The target is an Ig-like domain-containing protein from Percomorphaceae.

Target sequence: MAAHLIQDQLSVTRRVGESVSFRCQSDKCDNNDHLYWYQIKDTETFRLVLDVDRRSCKIDESFDHPQKDDFSVANKTNDCEFEIQRVKLLHAATYFCGCWEKAAGRGYDIFGSGTKLFVTDEQVVKPVVSVYPAASRAHLEGRSSLLCVASAMFPPLVRFSWIRRKEDQEEWVPAEGEQLELRESGRTAAILLVERDDRHTYKYRCSVQHEGGTVEAQTEQGNEGLVTVFSSDSASCGDAVKESRGAED

Starting binder: MKKFLRRALRFLLSQLQMPLEHPFGNNLEEVEEQLEEIEEEVLEFNDDDDDDDDEETKKAFEEFKKEVEEAESLEEVKDALEDFLDKFD

Co-folded model of the target and the binder:
């Protein structure tokens, strides 16, 4: 399995003058390798920010970044965190961590998924999350599609996750299936493509990770947002039972 | 300079390999813009202790940039980038 770095903060929102730190869990990096930080602004190219010696948790090089005097590193528990002690508007960007690992005479870089810093006076507002059964075209091949929409939120950045349980059970497990995401100004939607099971009907729930906390999908009535995906057998047993009763009879 | 260039280009390569979410690198024009920004930072390196090594690296990077400008697809860019990065190993 390929190594990767975990940046568990999807986004962080700060006002000018506040401090921020960025986590990067790097247990798969080579013990002797440094931790690198990269900055990408929304409409710009990326820049290298700094190089951290993971053992000492100190900056090794700042790469002549225009904002280099604003950046620091803090040792927090057993992680080296990239830090900006006084946030400015120009710091708004997505920050990625990376490290290098030598394997089989070659170097491999591994990277995190990024943490986006929003610099604003706006308040963090959790999304309103709704789940819907999707269009019937996905059912032509024995698949169903489920739609989950996050809206009315700040910042407008979320991560979707899906769980399911068998209709007659209470245990929830991570759902399997292909996920597609669509982003529109102020709203984000996820579509999960799931296979119908021959024998079991499943209930699905969408939850949305947001800076303000995790939100479970709801119905328009404000009840628990569950979507049922009927088994192939139970729904078509009506059809097969009807045809089967006719043939048997 | 070499450390900077290796890390910057490895990050670029990683962004080009992401199939679904690209902050940038979705087309050749964006890649060329990124390389120009990297070049500007390379030109700001002034380390007299490594003068010959830095100049050789700058020349190699400029040749690599021309190769990217002649590329007809992002796949050709990825290949050129991988070949260039191999020289740092």
């Amino acid at each position: 399995m390929a190594a990767h770095l975990i940046q568990d903060q999807l986004s962080v929102t700060r006002r000018v003058g506040e401090s921020v730190s960025f986590r990067c869990q790097s247990d798969k990096c080579d013990n002797n390798d440094h931790l690198y930080w990269y900055q990408i602004k929304d409409t710009e190219t990326f820049r290298l920010v700094l190089d951290v010696d993971r053992r000492s948790c100190k900056i090794d090089e700042s790469f002549d970044h225009p904002q280099k005097d604003d950046f620091s590193v803090a040792n927090k528990t057993n992680d080296c965190e990239f830090e900006i002690q006084r946030v400015k508007l120009l710091h708004a960007a997505t920050y990625f961590c990376g490290c290098w690992e030598k394997a089989a005479g070659r170097g491999y870089d591994i990277f995190g998924s990024g943490t986006k810093l929003f610099v604003t006076d706006e308040q963090v507002v959790k999304p309103v999350v709704s789940v819907y059964p999707a269009a019937s075209r996905a059912h032509l091949e024995g698949r169903s599609s489920l739609l989950c929409v996050a809206s009315a939120m700040f910042p407008p950045l979320v991560r979707f996750s899906w769980i399911r349980r068998k209709e007659d059970q209470e245990e929830w497990v991570p759902a399997e299936g292909e996920q597609l995401e669509l982003r529109e100004s102020g709203r984000t939607a996820a579509i999960l493509l799931v296979e119908r099971d021959d024998r079991h009907t499943y209930k699905y729930r969408c939850s949305v990770q947001h800076e303000g906390g995790t939100v479970e999908a709801q119905t328009e009535q404000g009840n628990e947002g569950l979507v049922t995906v009927f088994s192939s057998d139970s729904a078509s047993c009506g059809d097969a039972v009807k045809e089967s009763r006719g043939a048997e009879d | 300079m070499k450390k900077f260039l290796r890390r910057a280009l490895r990050f670029l390569l990683s962004q080009l390999q992401m199939p679904l979410e690209h902050p940038f690198g979705n087309n050749l024009e964006e890649v060329e813009e990124q390389l120009e920004e990297i070049e500007e930072e390379v030109l700001e390196f002034n380390d007299d202790d490594d003068d010959d090594d830095d100049e050789e690296t700058k020349k190699a990077f400029e040749e690599f940039k021309k190769e990217v400008e002649e590329a007809e697809s992002l796949e050709e860019v990825k290949d050129a980038l991988e070949d260039f990065l191999d020289k740092f190993d």

All structures and effects on binding here are computed predictions, not measurements.

Round 1 makes the swaps A8D, Q15F, E21D and Q34A in the starting binder. The variant is predicted to bind far more weakly, and no reliable pose emerges. Q34, in helix 2, had hydrogen-bonded to the target's F46 backbone, which an alanine side chain cannot do. A8D also puts a charge beside the target's hydrophobic F46 and L48. Either could hurt, while Q15 and E21 had little or no contact to lose.

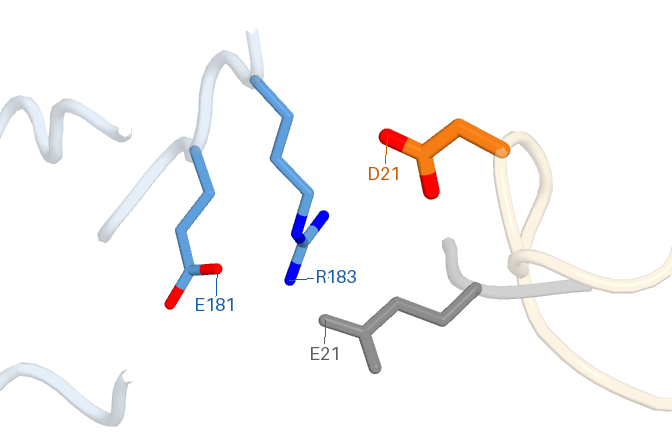
E21D overlaid on the earlier pose near target E181 and R183, with the old side chain gray, the new one orange and target residues blue. These views use one predicted model apiece and draw its polar contacts as dashes; the text goes by what most predictions agree on, which may be fewer bonds.

Round 2 tries E33K, and the binding prediction is essentially unchanged, so the swap is not kept. Glutamate and lysine both rest against the target's T45, suggesting that charge matters little to this helix 2 contact.

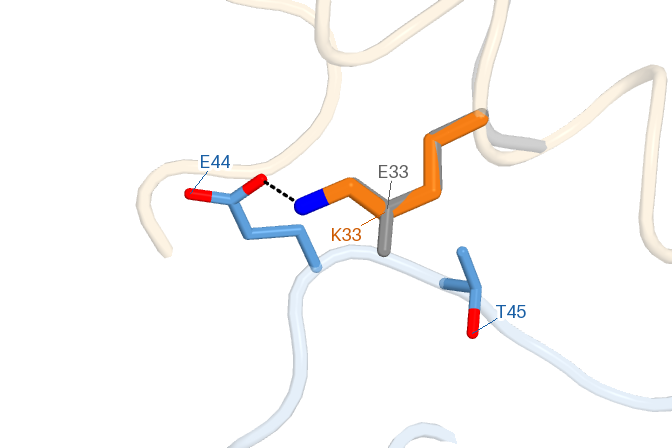
E33K with target E44 and T45.

With K3N, F11D and P23W in round 3, the binder is expected to bind far worse and cannot be placed with confidence. K3 had formed salt bridges with the target's D51, D60 and E61, and P23 had touched its I40. F11, in helix 1, had sat among the target's Y38, I40, F46, F96 and F111. Burying aspartate in that hydrophobic patch is probably costly, though the swaps are not tested separately.

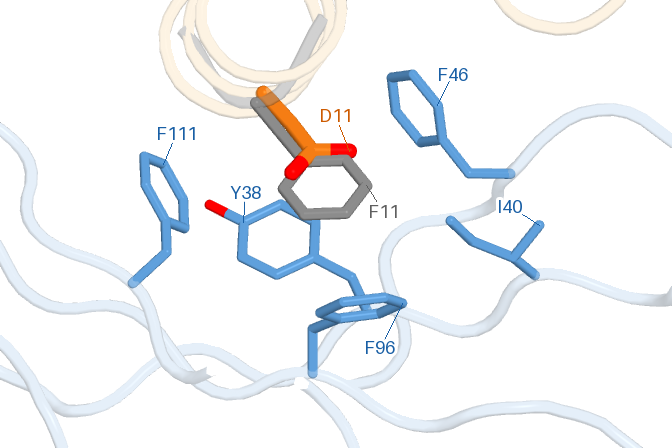
F11D overlaid on the earlier pose, with target Y38, I40, F46, F96 and F111.

Round 4 combines K3E, F4L, A8S and F11L, all in helix 1. The result is a far weaker predicted binder with no dependable pose. K3E brings a negative charge to an acidic part of the target. The leucines remove the rings that met target L48 and F63 (from F4) and the hydrophobic patch (from F11), while A8S adds polarity nearby. Any of these could contribute.

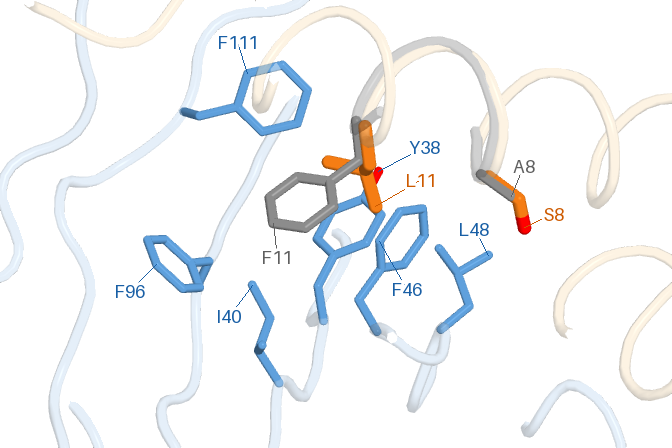
F11L and A8S overlaid on the earlier pose, with target Y38, I40, F46, L48, F96 and F111.

Round 5 makes the single swap A8K. Predicted binding drops sharply, and the pose becomes uncertain. Alanine only grazed the target's F46 and L48, so there was little contact to lose. More likely, this spot tolerates a long, charged side chain poorly.

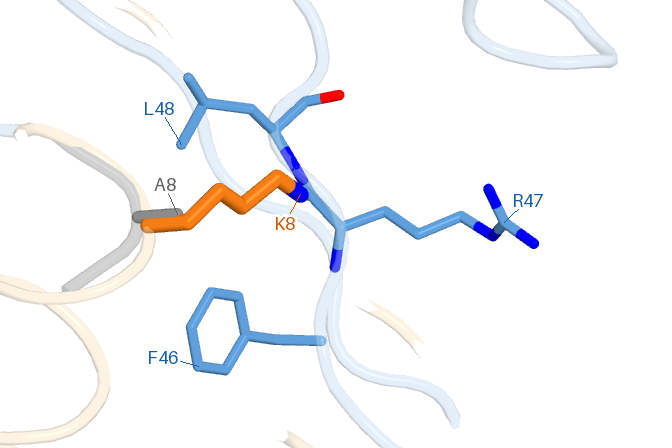
A8K overlaid on the earlier pose, with target F46, R47 and L48.

As for N26D, E37Q, N46G and E76D in round 6, the binder is expected to bind about as well as before, and none is kept. Only position 37 touches the target, trading its contact with T45 for one with R47 and a hydrogen bond to the F46 backbone. The binder's F45 also reaches target F63, with no evident net benefit.

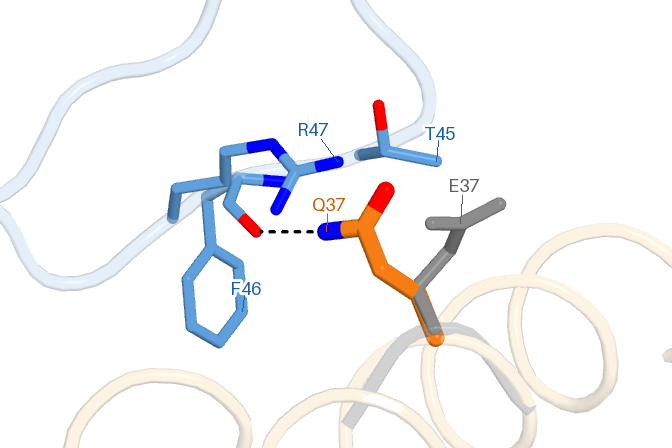
E37Q with target T45, F46 and R47.

Round 7 introduces R10I, L12I, E21K and F24L. This variant is modelled as the far weaker binder, without a trustworthy pose. Isoleucine cannot replace R10's salt bridge to target D109. L12 had leaned on the target's F46, and the loop residue F24 on its I40 and F46, so reshaping them may add to the damage.

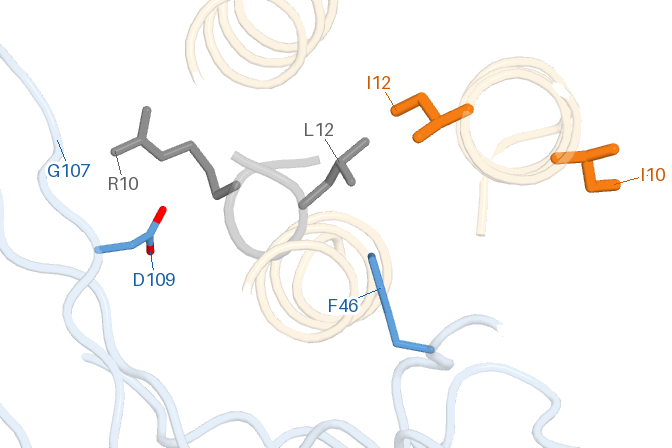
R10I and L12I overlaid on the earlier pose, with target F46, G107 and D109.

Round 8 tests R7L, and the binding prediction improves, making this the working design. Arginine had formed salt bridges with the target's D33 and D109. Leucine gives these up, keeps the contacts with target Y36 and L48 and the backbone hydrogen bond to Y38, and adds F63. The binder's P23 also reaches target F96. These aromatic and aliphatic surroundings apparently suit leucine better than a charged group.

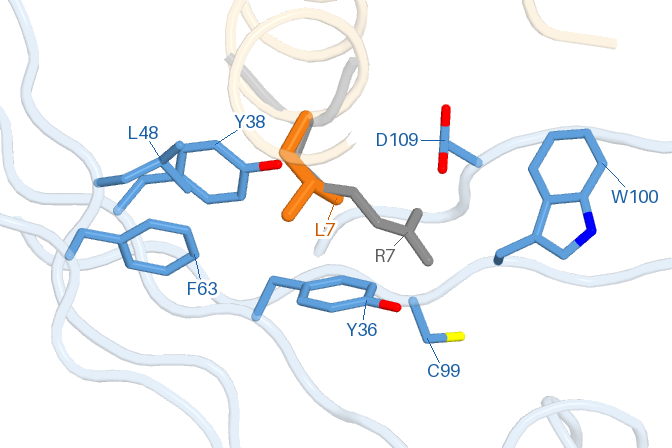
R7L with target Y36, Y38, L48, F63, C99, W100 and D109.

With G25I, E30S and E33K in round 9, the binder is predicted to bind better, and all three join the working design. Loop position 25 had no steady contact as glycine, but isoleucine lies against target F46. Its neighbour F24 leaves that residue for the target's T94 and F96, and P23 loses its contact with F96. S30 only brushes the target, and K33 stays on T45. Since E33K alone was neutral earlier, the new loop packing is a plausible but unproven cause.

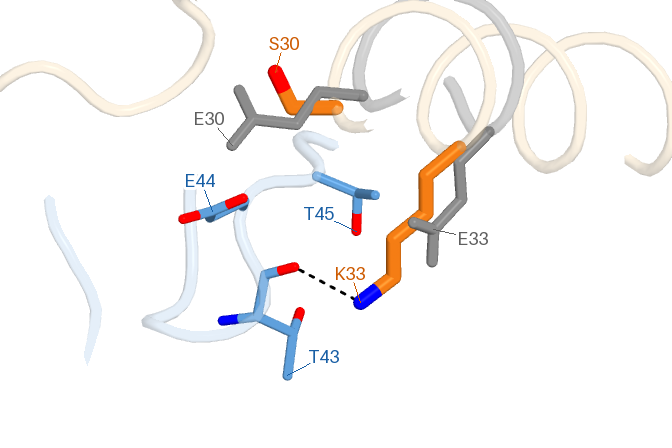
E33K and E30S with target T43, E44 and T45.

Round 10 builds S14Y, E37Q, V42A and D86E onto the working design. The variant is the stronger predicted binder, and all four carry forward. Serine 14 touched only target F111, whereas tyrosine also covers F96 and hydrogen-bonds to the G112 backbone, plausibly extending the aromatic cluster around the binder's F11. Q37 stays against target T45 but loses glutamate's hydrogen bond to it and salt bridge to R47. Positions 42 and 86 lie off the interface. Elsewhere, the binder's F4 and F45 gain contact with target F63, so the credit may be shared.

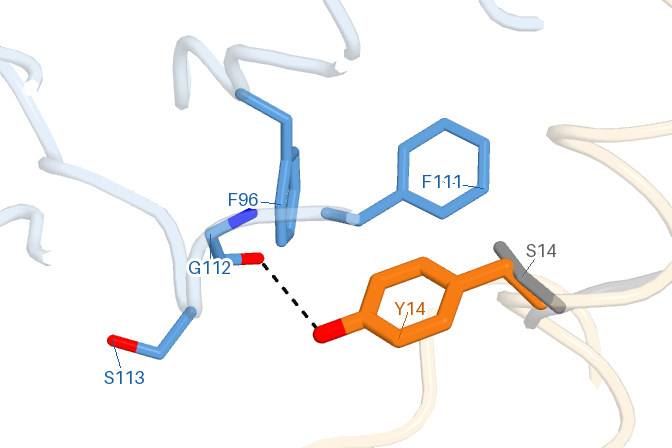
S14Y with target F96, F111, G112 and S113.

Round 11 tries F4M, F11M and E41Y, and computed binding falls far below the working design's. Both methionines keep the phenylalanines' partners, but flexible chains may fit those surfaces less well than flat rings. Y41 touches target R47 without glutamate's salt bridge. The binder's F24, I25 and K33 also lose contacts, although Q15 gains target F46.

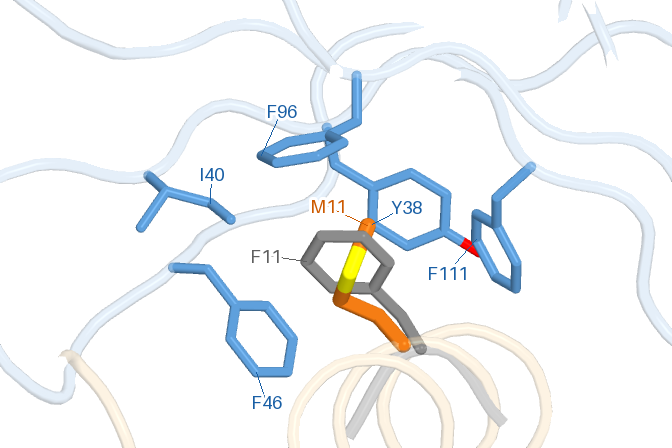
F11M with target Y38, I40, F46, F96 and F111.

As for F24Y in round 12, predicted binding stays about level, and the working design stands. Tyrosine remains against target I40 and hydrogen-bonds to T94, but no longer meets F96. The polar gain may simply offset the lost packing.

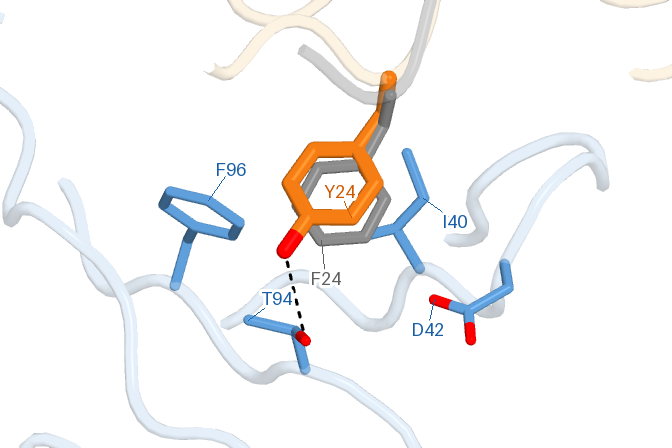
F24Y with target I40, D42, T94 and F96.

Round 13 brings L7V, A8D, F11L and E21P. The variant is expected to be a far weaker binder, and its placement is unreliable. Valine has less reach toward target Y36, L48 and F63, position 8 again receives a charge, and position 11 loses its ring. Proline may also disturb the loop, where E21's backbone hydrogen-bonded to target R183. Their individual costs are unknown.

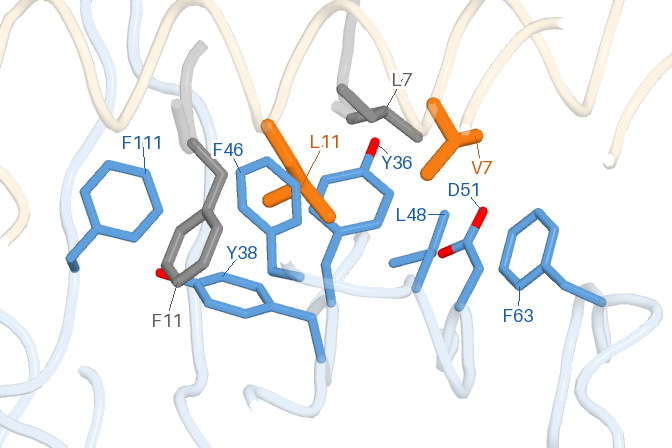
F11L and L7V with target Y36, Y38, F46, L48, D51, F63 and F111.

Round 14 swaps in L7I, F11G, H22E and D89N, and the binding prediction weakens. I7 retains leucine's contacts, E22 forms salt bridges with target K116 and R183, and N89 skims target W100. Glycine leaves position 11 almost out of touch with the target's aromatic patch, the likeliest cost. The contacts do not clearly explain why the drop is milder than in other rounds that replace F11.

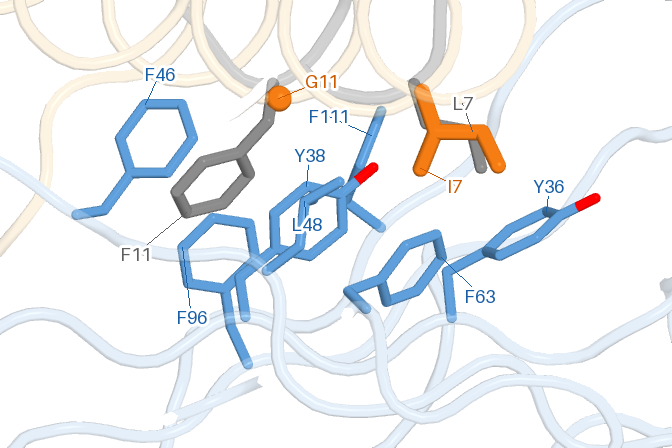
L7I and F11G with target Y36, Y38, F46, L48, F63, F96 and F111.

With K33R in round 15, the binder is modelled to bind about as well as before, so lysine stays. Arginine makes only faint contact with target T45, again suggesting that little depends on this side chain.

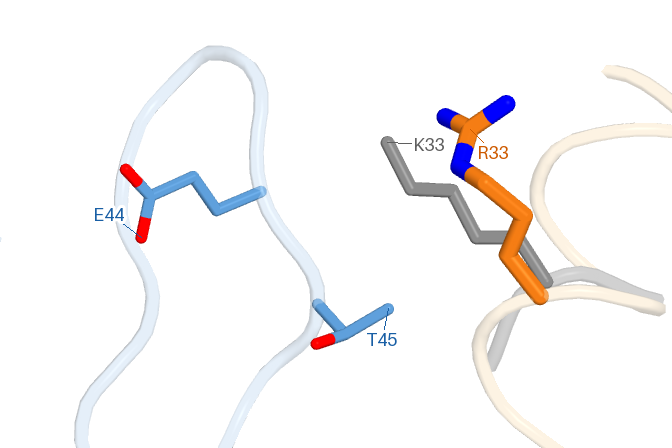
K33R with target E44 and T45.

Round 16 applies L12V, F24Y, E41Q and F45R to the working design, giving a weaker predicted binder. V12 still touches target F46, and Y24 meets I40 and D42 instead of T94 and F96. Q41 trades the salt bridge to target R47 for simple contact and a hydrogen bond to the F46 backbone. R45 gains salt bridges with target E61 and D64, but the binder's F4, I25 and K33 lose contacts. F24Y alone was neutral, which points toward the other swaps or the combination.

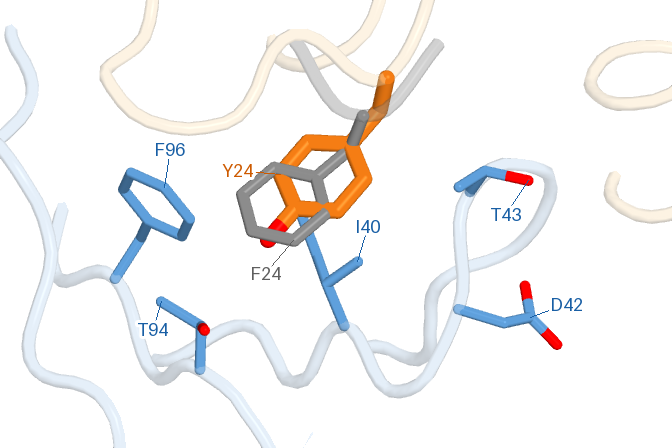
F24Y with target I40, D42, T43, T94 and F96.

The best design overall comes from round 10 and carries R7L, S14Y, G25I, E30S, E33K, E37Q, V42A and D86E. It is predicted to bind far better than the start, with a confidently modelled interface.

Final binder: MKKFLRLALRFLLYQLQMPLEHPFINNLESVEKQLEQIEEEALEFNDDDDDDDDEETKKAFEEFKKEVEEAESLEEVKDALEDFLEKFD

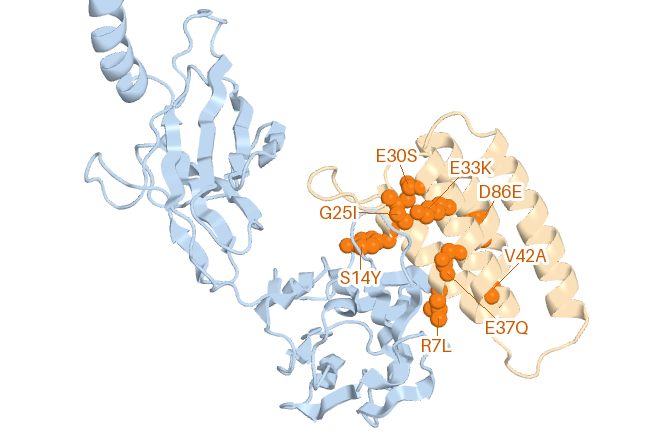
The final complex, with the target pale blue, the binder pale orange and side chains that differ from the start as orange spheres.

The predictions favor a hydrophobic face on binder helix 1. F4 and L7 cover the target's L48 and F63, while F11 and Y14 bring aromatic rings to its F96 and F111. Position 8 is best left as alanine. In the following loop, the predictions favor an aromatic at 24 against target I40 and a hydrophobic residue at 25 against target F46.

Around this core, the favored design pairs K3 with target D51, R6 and R10 with target D109, and E41 with target R47, and Q34 hydrogen-bonds to the target's F46 backbone. Position 33 accepts either charge. The clearest things to avoid are arginine at 7 and lysine at 8. Every variant that replaces F11 or removes one of the starting charges at 3, 10 or 41 also has weaker predicted binding, though always alongside other swaps.